The target surface that the binder covered combined a stretch of helix, short pieces of strand and the loops beside them, mixing hydrophobic side chains with charged and polar ones. It belonged to a type I restriction enzyme R protein N-terminal domain-containing protein, and the sequence used may be just one domain of it.

Target sequence: MQKLNFPTYTFRFKNSENKVSIFDEIRKKFIVLTPEEWVRQNVICFLLEEKKYPKSYINVEKIIKINGLTKRYDIVVFEPNGKIFLLIECKAPEVPISQNTFDQIARYNIVLEAKYLMVTNGLNHYFCKMDFENQKYLFLKELPEFIK

Starting minibinder, 94 residues: MKDPAARNFLRQASAIIRREAGKLPGSRRRRVLELVDELEEAGRRDDFDRMFQILLEIARAFGIPQSYKEEIRRKSRRRSWIKAAAYLSMVVEQ

Predicted complex (target, then binder):
Amino acid sequence: MQKLNFPTYTFRFKNSENKVSIFDEIRKKFIVLTPEEWVRQNVICFLLEEKKYPKSYINVEKIIKINGLTKRYDIVVFEPNGKIFLLIECKAPEVPISQNTFDQIARYNIVLEAKYLMVTNGLNHYFCKMDFENQKYLFLKELPEFIK
Amino acid sequence: MKDPAARNFLRQASAIIRREAGKLPGSRRRRVLELVDELEEAGRRDDFDRMFQILLEIARAFGIPQSYKEEIRRKSRRRSWIKAAAYLSMVVEQ
Repeated sequence: MQKLNFPTYTFRFKNSENKVSIFDEIRKKFIVLTPEEWVRQNVICFLLEEKKYPKSYINVEKIIKINGLTKRYDIVVFEPNGKIFLLIECKAPEVPISQNTFDQIARYNIVLEAKYLMVTNGLNHYFCKMDFENQKYLFLKELPEFIK
Repeated sequence: MKDPAARNFLRQASAIIRREAGKLPGSRRRRVLELVDELEEAGRRDDFDRMFQILLEIARAFGIPQSYKEEIRRKSRRRSWIKAAAYLSMVVEQ
């Protein structure tokens, strides 16, 4: 498995018929391991172990519907009040993060109004806060602490 | 338009709307393309109220349901066109 720019975490793996699967602690099941899934699982561990986000507010591959608009997000973190605290997009490590990546996520976020965004390919991590009044994002050095 | 980020967003949203307008039948397509030209002109003047009204007309021309208004009507009028354009561009490109 490719080394990512995260601490080393312990994972559960399963081999079946020449496929490796990784256990997803949020969805409570084994998922076929791909380069993107490897990034996603490391992000989940980062949230749980480094940032101490409550597991119950973390959703993986969440489908969000708004009046006929349907969009799946890699990871969504909700606040207790039901608003979106953080949206995360995960890419495979070989996929470069571009300005188009941010433009699309920011456009979607105008509707969703998540407080924070994260984009990562496992090697480069970007965190930002959306300034909706001025239609711009403020890049952060680290992911914020979960609200309290 | 004075705000560079808003100008870039308008350019992106307009491009998406024009692309999807190409899928509409004749008279509706022409109506949408005219409305997008008007939207960009209003944007150059920072006429946000006019931009919002044009976006509602574009949504109507695409046949988007009235519930669209509920998603955007509670925002500040200064920035309501941004949410209208975001939602519209996302819906039409699906």

All structures and binding outcomes here came from a model, and none was measured. The starting design could not be placed on the target with confidence. A script chose the mutations, and each mutant was built from the running best and compared with it. Mutated residues always belonged to the binder.

## Mutant 1

The p.Phe9Tyr + p.Lys75Ala + p.Glu93Asp mutant was predicted to be a worse binder. It added a hydroxyl in helix 1, removed a loop charge and shortened an acid in helix 5. Neither it nor the start had a reliable pose, so contacts could not explain the drop.

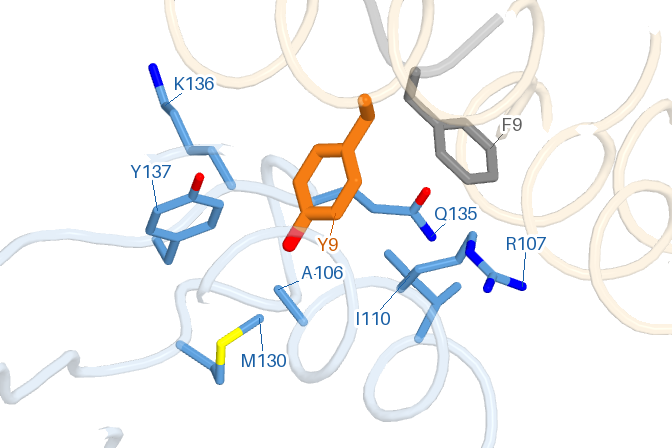
The p.Phe9Tyr site, with the old side chain in gray, the new one in orange and target residues including Arg107, Ile110 and Gln135 in blue. Only one of the repeated predictions is pictured each time, with dashes for its possible hydrogen bonds; the text follows the consensus of the predictions, so the two can differ.

## Mutant 2

With p.Ala5Asp + p.Met90Tyr, predicted binding deteriorated versus the running best. Helix 1 gained an acid, and helix 5 traded a flexible side chain for an aromatic ring. The binder's placement remained too uncertain to interpret.

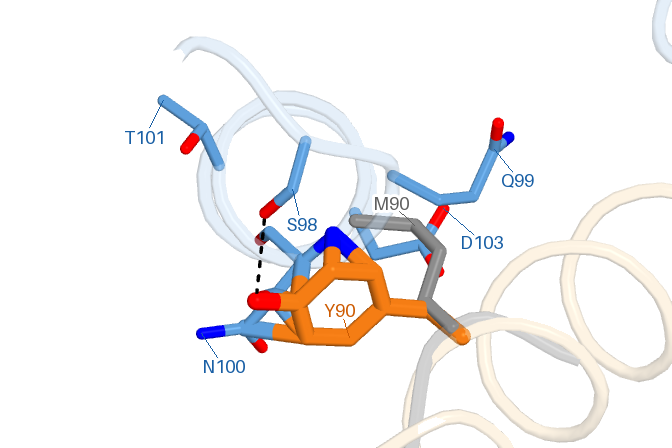
The p.Met90Tyr site with target Gln99, Asn100 and Asp103, the old binder laid onto the new pose.

## Mutant 3

The p.Ile16Met + p.Glu71Asp + p.Glu93Gln variant, again built from the start, was modelled as the weaker binder. Position 71 in helix 4 stayed acidic, while position 93 lost its charge. No dependable interface emerged to show which mutation mattered.

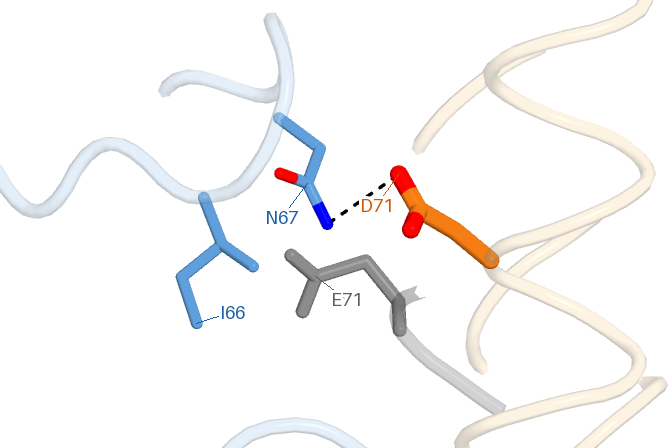
The p.Glu71Asp site beside target Ile66 and Asn67.

## Mutant 4

The pair p.Gln12Ser + p.Glu93Asp left the design a weaker binder in the prediction. Both side chains became shorter, and the docking stayed unresolved. Every mutant that altered binder Glu93 had so far fared worse, though none altered it alone.

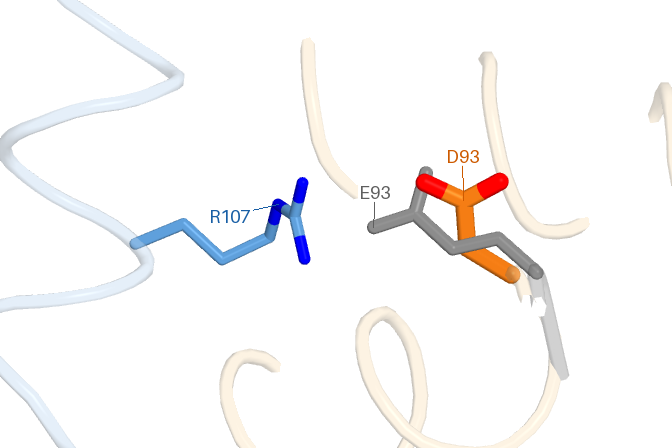
The p.Glu93Asp site with target Arg107, the old binder laid onto the new pose.

## Mutant 5

The p.Arg79Gln + p.Ile82Val + p.Ala86Arg mutant was expected to be a worse binder. Helix 5 lost a charge at one position, was trimmed at another and gained a long, basic side chain at a third. Without a trustworthy pose the cause stayed open, and the start remained the running best.

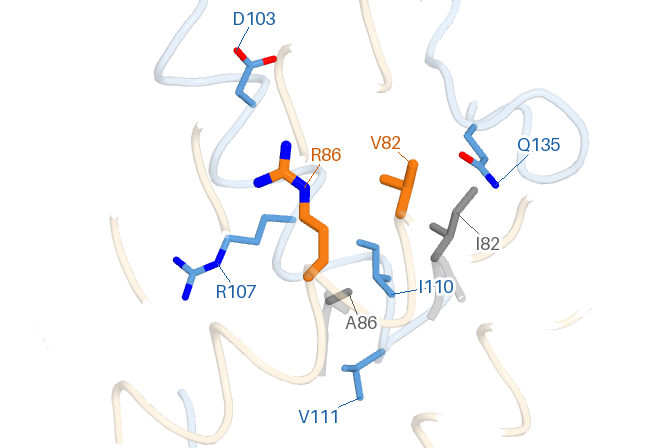
The p.Ile82Val + p.Ala86Arg sites with target Arg107, Ile110, Val111 and Gln135.

## Mutant 6

With p.Phe9Ile + p.Gln53Arg, predicted binding improved over the running best, and both mutations were carried forward. The binder now took up a credible pose. Its Ile9, in helix 1, only grazed target Ile110, while its Arg53, in helix 3, made no consistent contact. Replacing a ring with a smaller, branched side chain may have let the binder settle against the target helix, but neither mutation was tested alone.

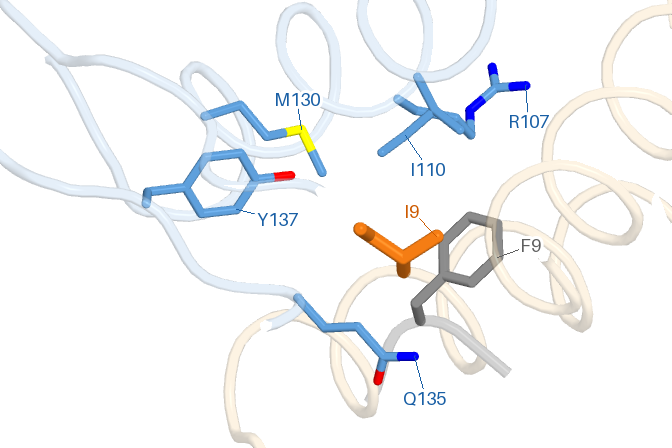
The p.Phe9Ile site with target Arg107, Ile110, Gln135 and Tyr137.

## Mutant 7

The p.Ala5Asn + p.Gln94Arg variant, built from the new running best, was the weaker predicted binder. Binder Ala5 had rested against target Tyr137. The binder's terminal Gln94 had lain on target Leu69 and hydrogen-bonded to the backbone of target Gly68. With larger side chains at both positions, the pose became uncertain, perhaps because one or both no longer fitted.

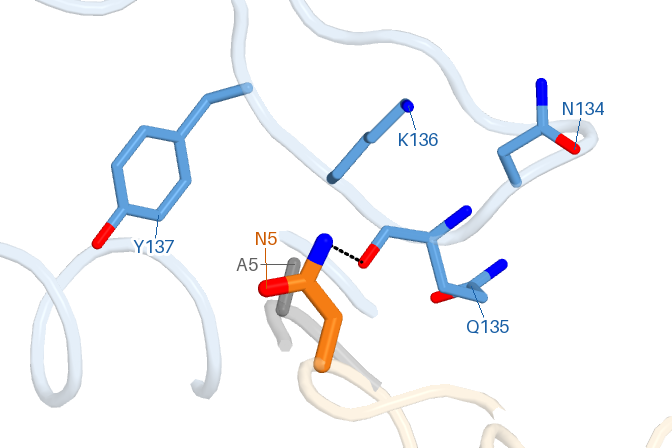
The p.Ala5Asn site with target Asn134, Gln135, Lys136 and Tyr137.

## Mutant 8

On its own, p.Ala86Phe left the design a far weaker binder in the model. Binder Ala86, in helix 5, had sat against target Ile110, and with phenylalanine there the complex lost its defined arrangement. Alanine lets a helix approach another surface closely, so the likely explanation was a lack of room for the ring.

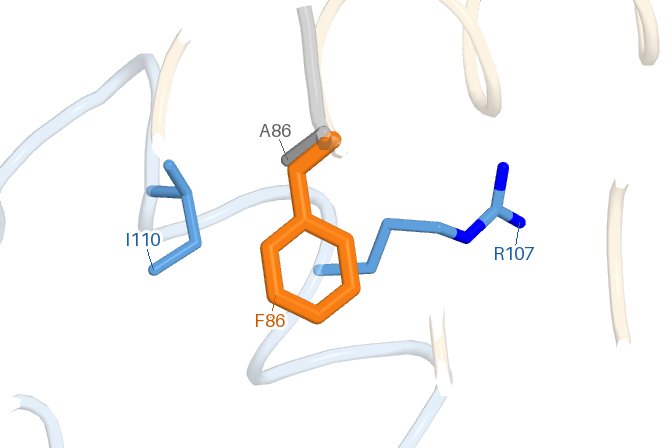
The p.Ala86Phe site with target Arg107 and Ile110.

## Mutant 9

The p.Asp3Pro + p.Tyr87Glu + p.Gln94Glu mutant was predicted to be a worse binder. Binder Asp3 had only brushed target residues 134 to 136. Binder Tyr87, however, had covered target Asn67 and Leu69 and hydrogen-bonded to the Asn67 backbone, with binder Gln94 also resting on Leu69. The mutant could not be placed reliably. Bringing acids to that hydrophobic leucine, while removing an aromatic ring, was a plausible cause.

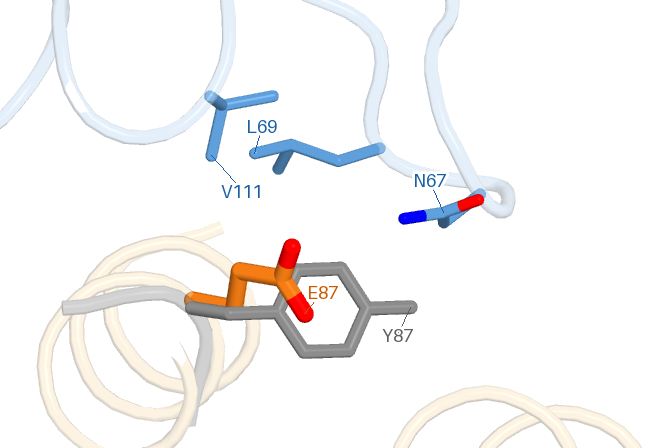
The p.Tyr87Glu site with target Asn67, Leu69 and Val111.

## Mutant 10

With p.Ile9Arg + p.Lys83Phe + p.Glu93Lys, computed binding deteriorated sharply versus the running best. Binder Lys83 had leaned on target Ile110, which binder Ile9 touched lightly, and binder Glu93 had formed a salt bridge with target Arg107. No convincing pose survived. Reversing the charge at 93 could have turned attraction into repulsion, although new charge and bulk around Ile110 could also have hurt.

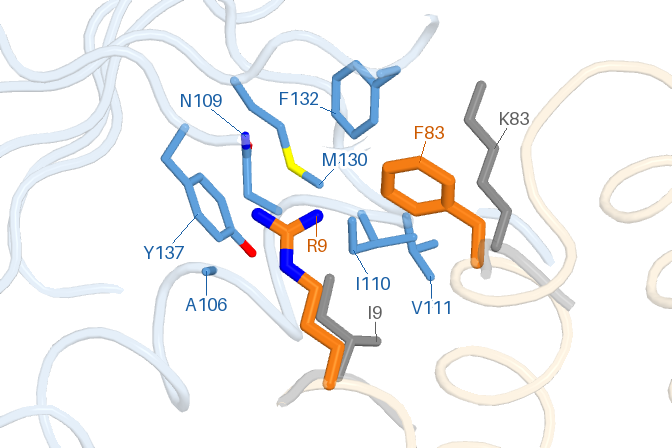
The p.Ile9Arg + p.Lys83Phe sites with target Ile110, Val111 and Phe132, the mutant laid onto the earlier design's pose.

## Mutant 11

The p.Glu71Arg variant was built from the running best, still mutant 6. It was by far the stronger predicted binder and was carried forward. Binder Glu71 had both touched and hydrogen-bonded to target Asn67, whereas Arg71 simply lay against it.

More changed elsewhere. In helix 1, binder Ile9 met target Arg107, binder Arg11 formed a salt bridge with target Asp103, and binder Gln12 hydrogen-bonded to the Asp103 backbone. Binder Tyr68 let go of target Gly68. The gain belonged to this single mutation, but it may have worked by reseating the binder more than through any local bond.

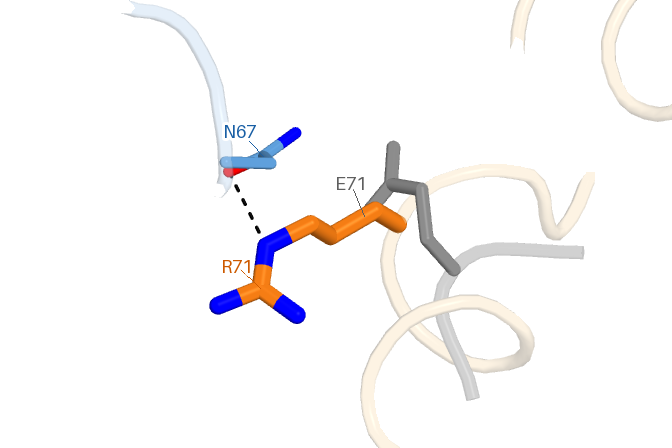
The p.Glu71Arg site beside target Asn67.

## Mutant 12

The mutation p.Asn8Tyr left the design a much weaker predicted binder. Binder Asn8, in helix 1, had hydrogen-bonded to target Asp103, and tyrosine kept such a bond while adding packing. Yet the contacts just gained by binder Ile9, Arg11 and Gln12 disappeared. The bulky ring may have made its own contact at the expense of the helix's fit.

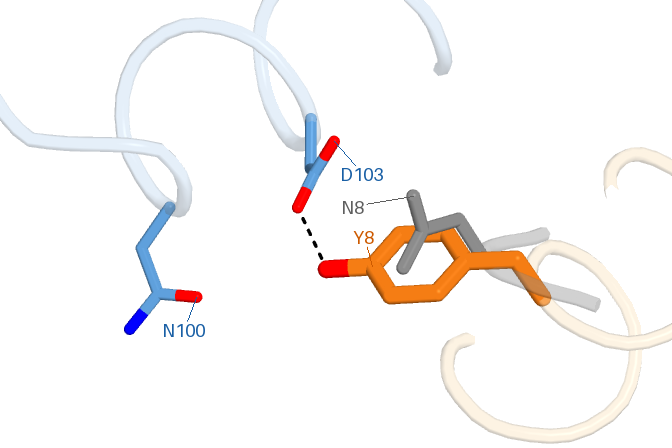
The p.Asn8Tyr site with target Asn100 and Asp103.

## Mutant 13

The p.Asn8Lys mutant was expected to be a worse binder. Lysine replaced the hydrogen bond to target Asp103 with packing and a salt bridge. However, binder Arg11 lost its own bridge to Asp103, and target Arg107 lost its packing with binder Ile9 and its hydrogen bond with binder Gln12. The lysine may have competed with Arg11 for the same acid, so a new salt bridge brought no net benefit.

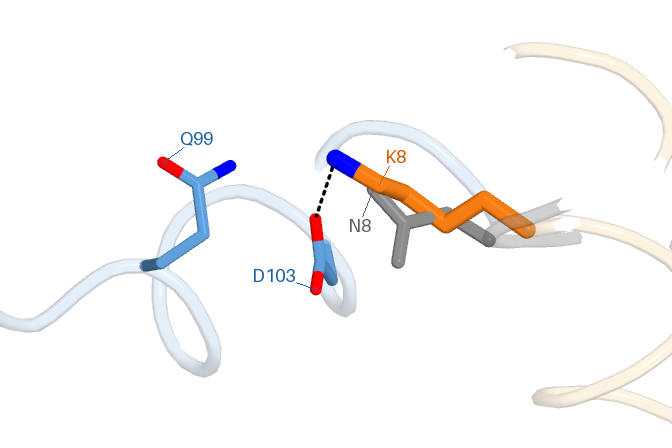
The p.Asn8Lys site with target Gln99 and Asp103.

## Mutant 14

With p.Gln94Met, predicted binding deteriorated versus the running best. In that design, binder Gln94 lay on target Leu69 and hydrogen-bonded to the backbone of target Thr70. Methionine preserved the packing but lost the bond, suggesting that the amide supplied something hydrophobic contact alone could not.

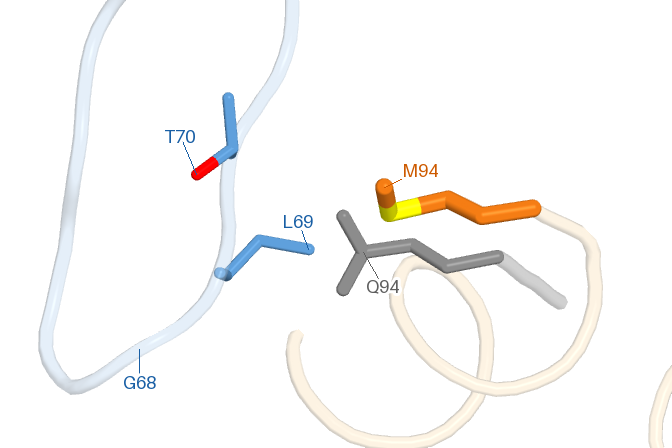
The p.Gln94Met site with target Gly68, Leu69 and Thr70.

## Mutant 15

The p.Asn8Lys + p.Asp46Ser + p.Tyr68Asp variant, built from mutant 11, was by far the weaker binder in the model. Binder Lys8 again paired with target Asp103, while the bonds from binder Arg11 to Asp103 and from binder Gln12 to target Arg107 were lost. Binder loop position 46 had no lasting contact either way.

Binder Asp68 touched target Asn67, where the tyrosine had held no stable contact, and binder Gln94 gained a hydrogen bond to the target's Gly68 backbone. The drop exceeded that of p.Asn8Lys alone, pointing to the added mutations, but the contacts did not reveal why.

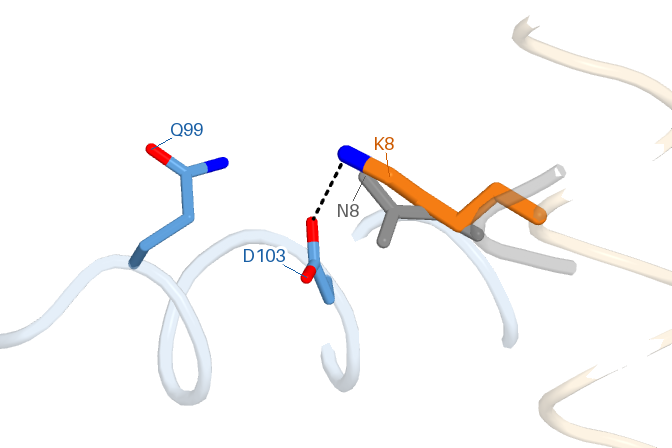
The p.Asn8Lys site in this mutant, with target Gln99 and Asp103.

## Mutant 16

The combination p.Asn8Lys + p.Lys69Val + p.Lys75Arg left the design a stronger predicted binder, and all three were carried forward. Binder Lys8 now only skimmed target Asp103, and binder positions 69 and 75 made no persistent contact before or after. Binder Ile9 moved from target Arg107 to Gln135, while binder Tyr68 gained packing and a backbone hydrogen bond with target Asn67. Binder Arg11 and Gln12 gave up their bonds to Asp103, which were evidently dispensable here.

Since p.Asn8Lys alone had hurt, one or both of its companions probably made the difference, perhaps by shifting how helix 4 met the target.

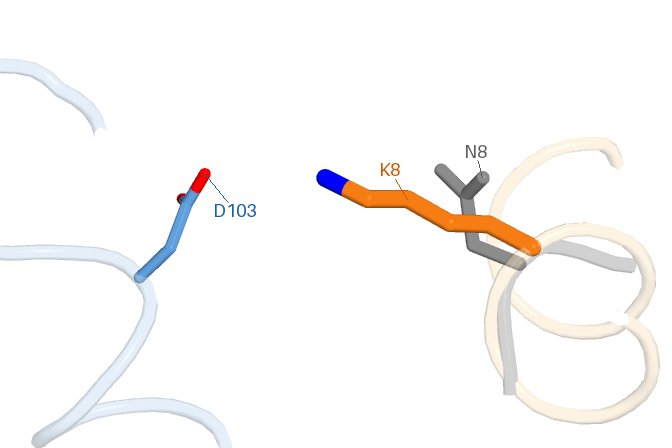
The p.Asn8Lys site with target Asp103, the old binder laid onto the new pose.

## Mutant 17

The p.Tyr68Asp + p.Ile72Tyr + p.Arg77Pro mutant was predicted to be a far worse binder. Binder Asp68 scarcely reached target Asn67, which the tyrosine had held. Binder Tyr72 pressed on target Val111, where isoleucine had only brushed Ile66, Asn67 and Val111. Binder Arg74 lost its salt bridge to target Glu113, and binder Lys83 traded packing on Val111 and Glu113 for a hydrogen bond to the target's Ile110 backbone. Binder Arg71 gained packing on Asn67.

Position 77 made no regular contact, but proline, lacking a backbone amide hydrogen, may have distorted helix 5. Both mutants containing p.Tyr68Asp fared very poorly, though neither isolated it.

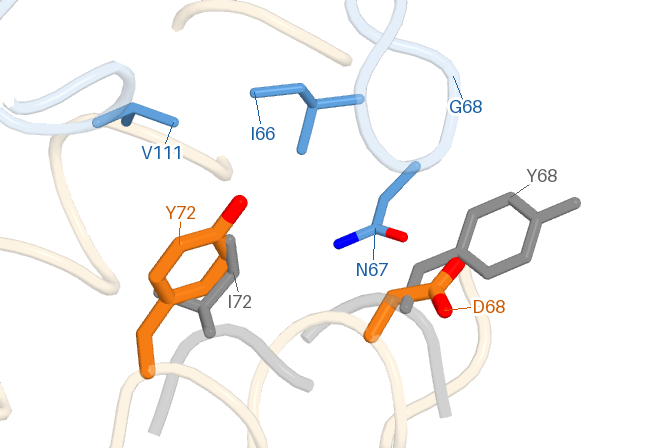
The p.Tyr68Asp + p.Ile72Tyr sites with target Ile66, Asn67, Gly68 and Val111.

## Mutant 18

With p.Gly22Glu, predicted binding held about steady versus the running best, and the mutation was not kept. Neither residue at this helix 1 position engaged the target consistently, which fitted the neutral result.

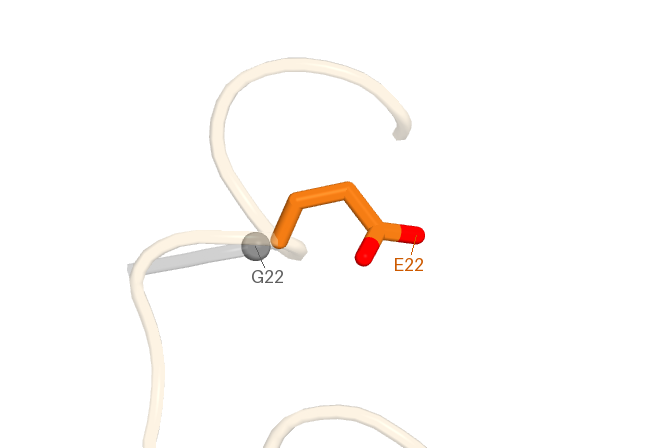
The p.Gly22Glu site, with no target residue near enough to be drawn.

## What the predictions favored

The overall best was mutant 16, which differed from the start by p.Asn8Lys + p.Phe9Ile + p.Gln53Arg + p.Lys69Val + p.Glu71Arg + p.Lys75Arg. It was predicted to bind far better than the start, through a confidently modelled interface.

Final sequence: MKDPAARKILRQASAIIRREAGKLPGSRRRRVLELVDELEEAGRRDDFDRMFRILLEIARAFGIPQSYVERIRRRSRRRSWIKAAAYLSMVVEQ

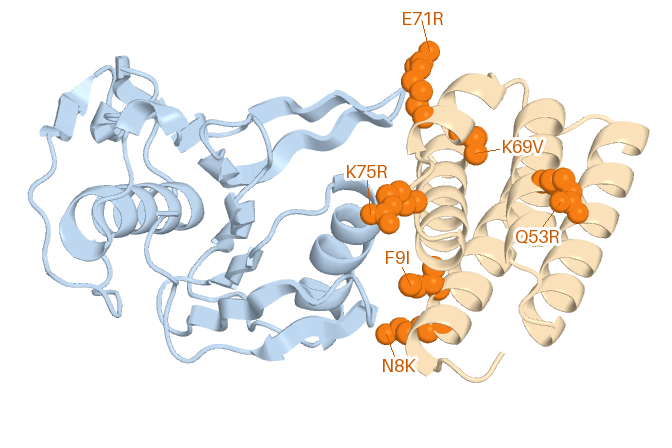
The whole final complex, with the target in pale blue, the binder in pale orange and side chains that differ from the start as orange spheres.

Helix 5 carried most of the interface, using residues present from the start. At its center, the predictions favored hydrophobic side chains of fitting size: a small Ala86 against target Ile110, Met90 among target Leu69, Arg107, Tyr108 and Val111, and Val91 on Leu69. Binder Ala5, Ile9 and Ile82 gave target Gln135 compact nonpolar neighbors, with Ile9 also reaching Ile110.

Along target residues 67 to 70, the favored residues combined packing with hydrogen bonding. Binder Tyr68 and Tyr87 did both at Asn67, and binder Gln94 lay on Leu69 while bonding to the Gly68 and Thr70 backbones. At binder position 71, arginine, which ended up hydrogen-bonded to Asn67, was strongly preferred to glutamate.

Around these contacts, the charges were complementary. Binder Arg74, Arg79 and Lys83 paired with target Glu113, while binder Glu93 paired with target Arg107, supported by a hydrogen bond from binder Ser89. Binder Arg78 bonded to the backbone of target Glu133.

The clearest things to avoid, judging from single-mutation predictions, were a bulky ring at binder position 86 or 8 and loss of the amide at 94. Combined mutations argued more tentatively against acids at 68 and 87, a positive charge at 93 and proline in helix 5.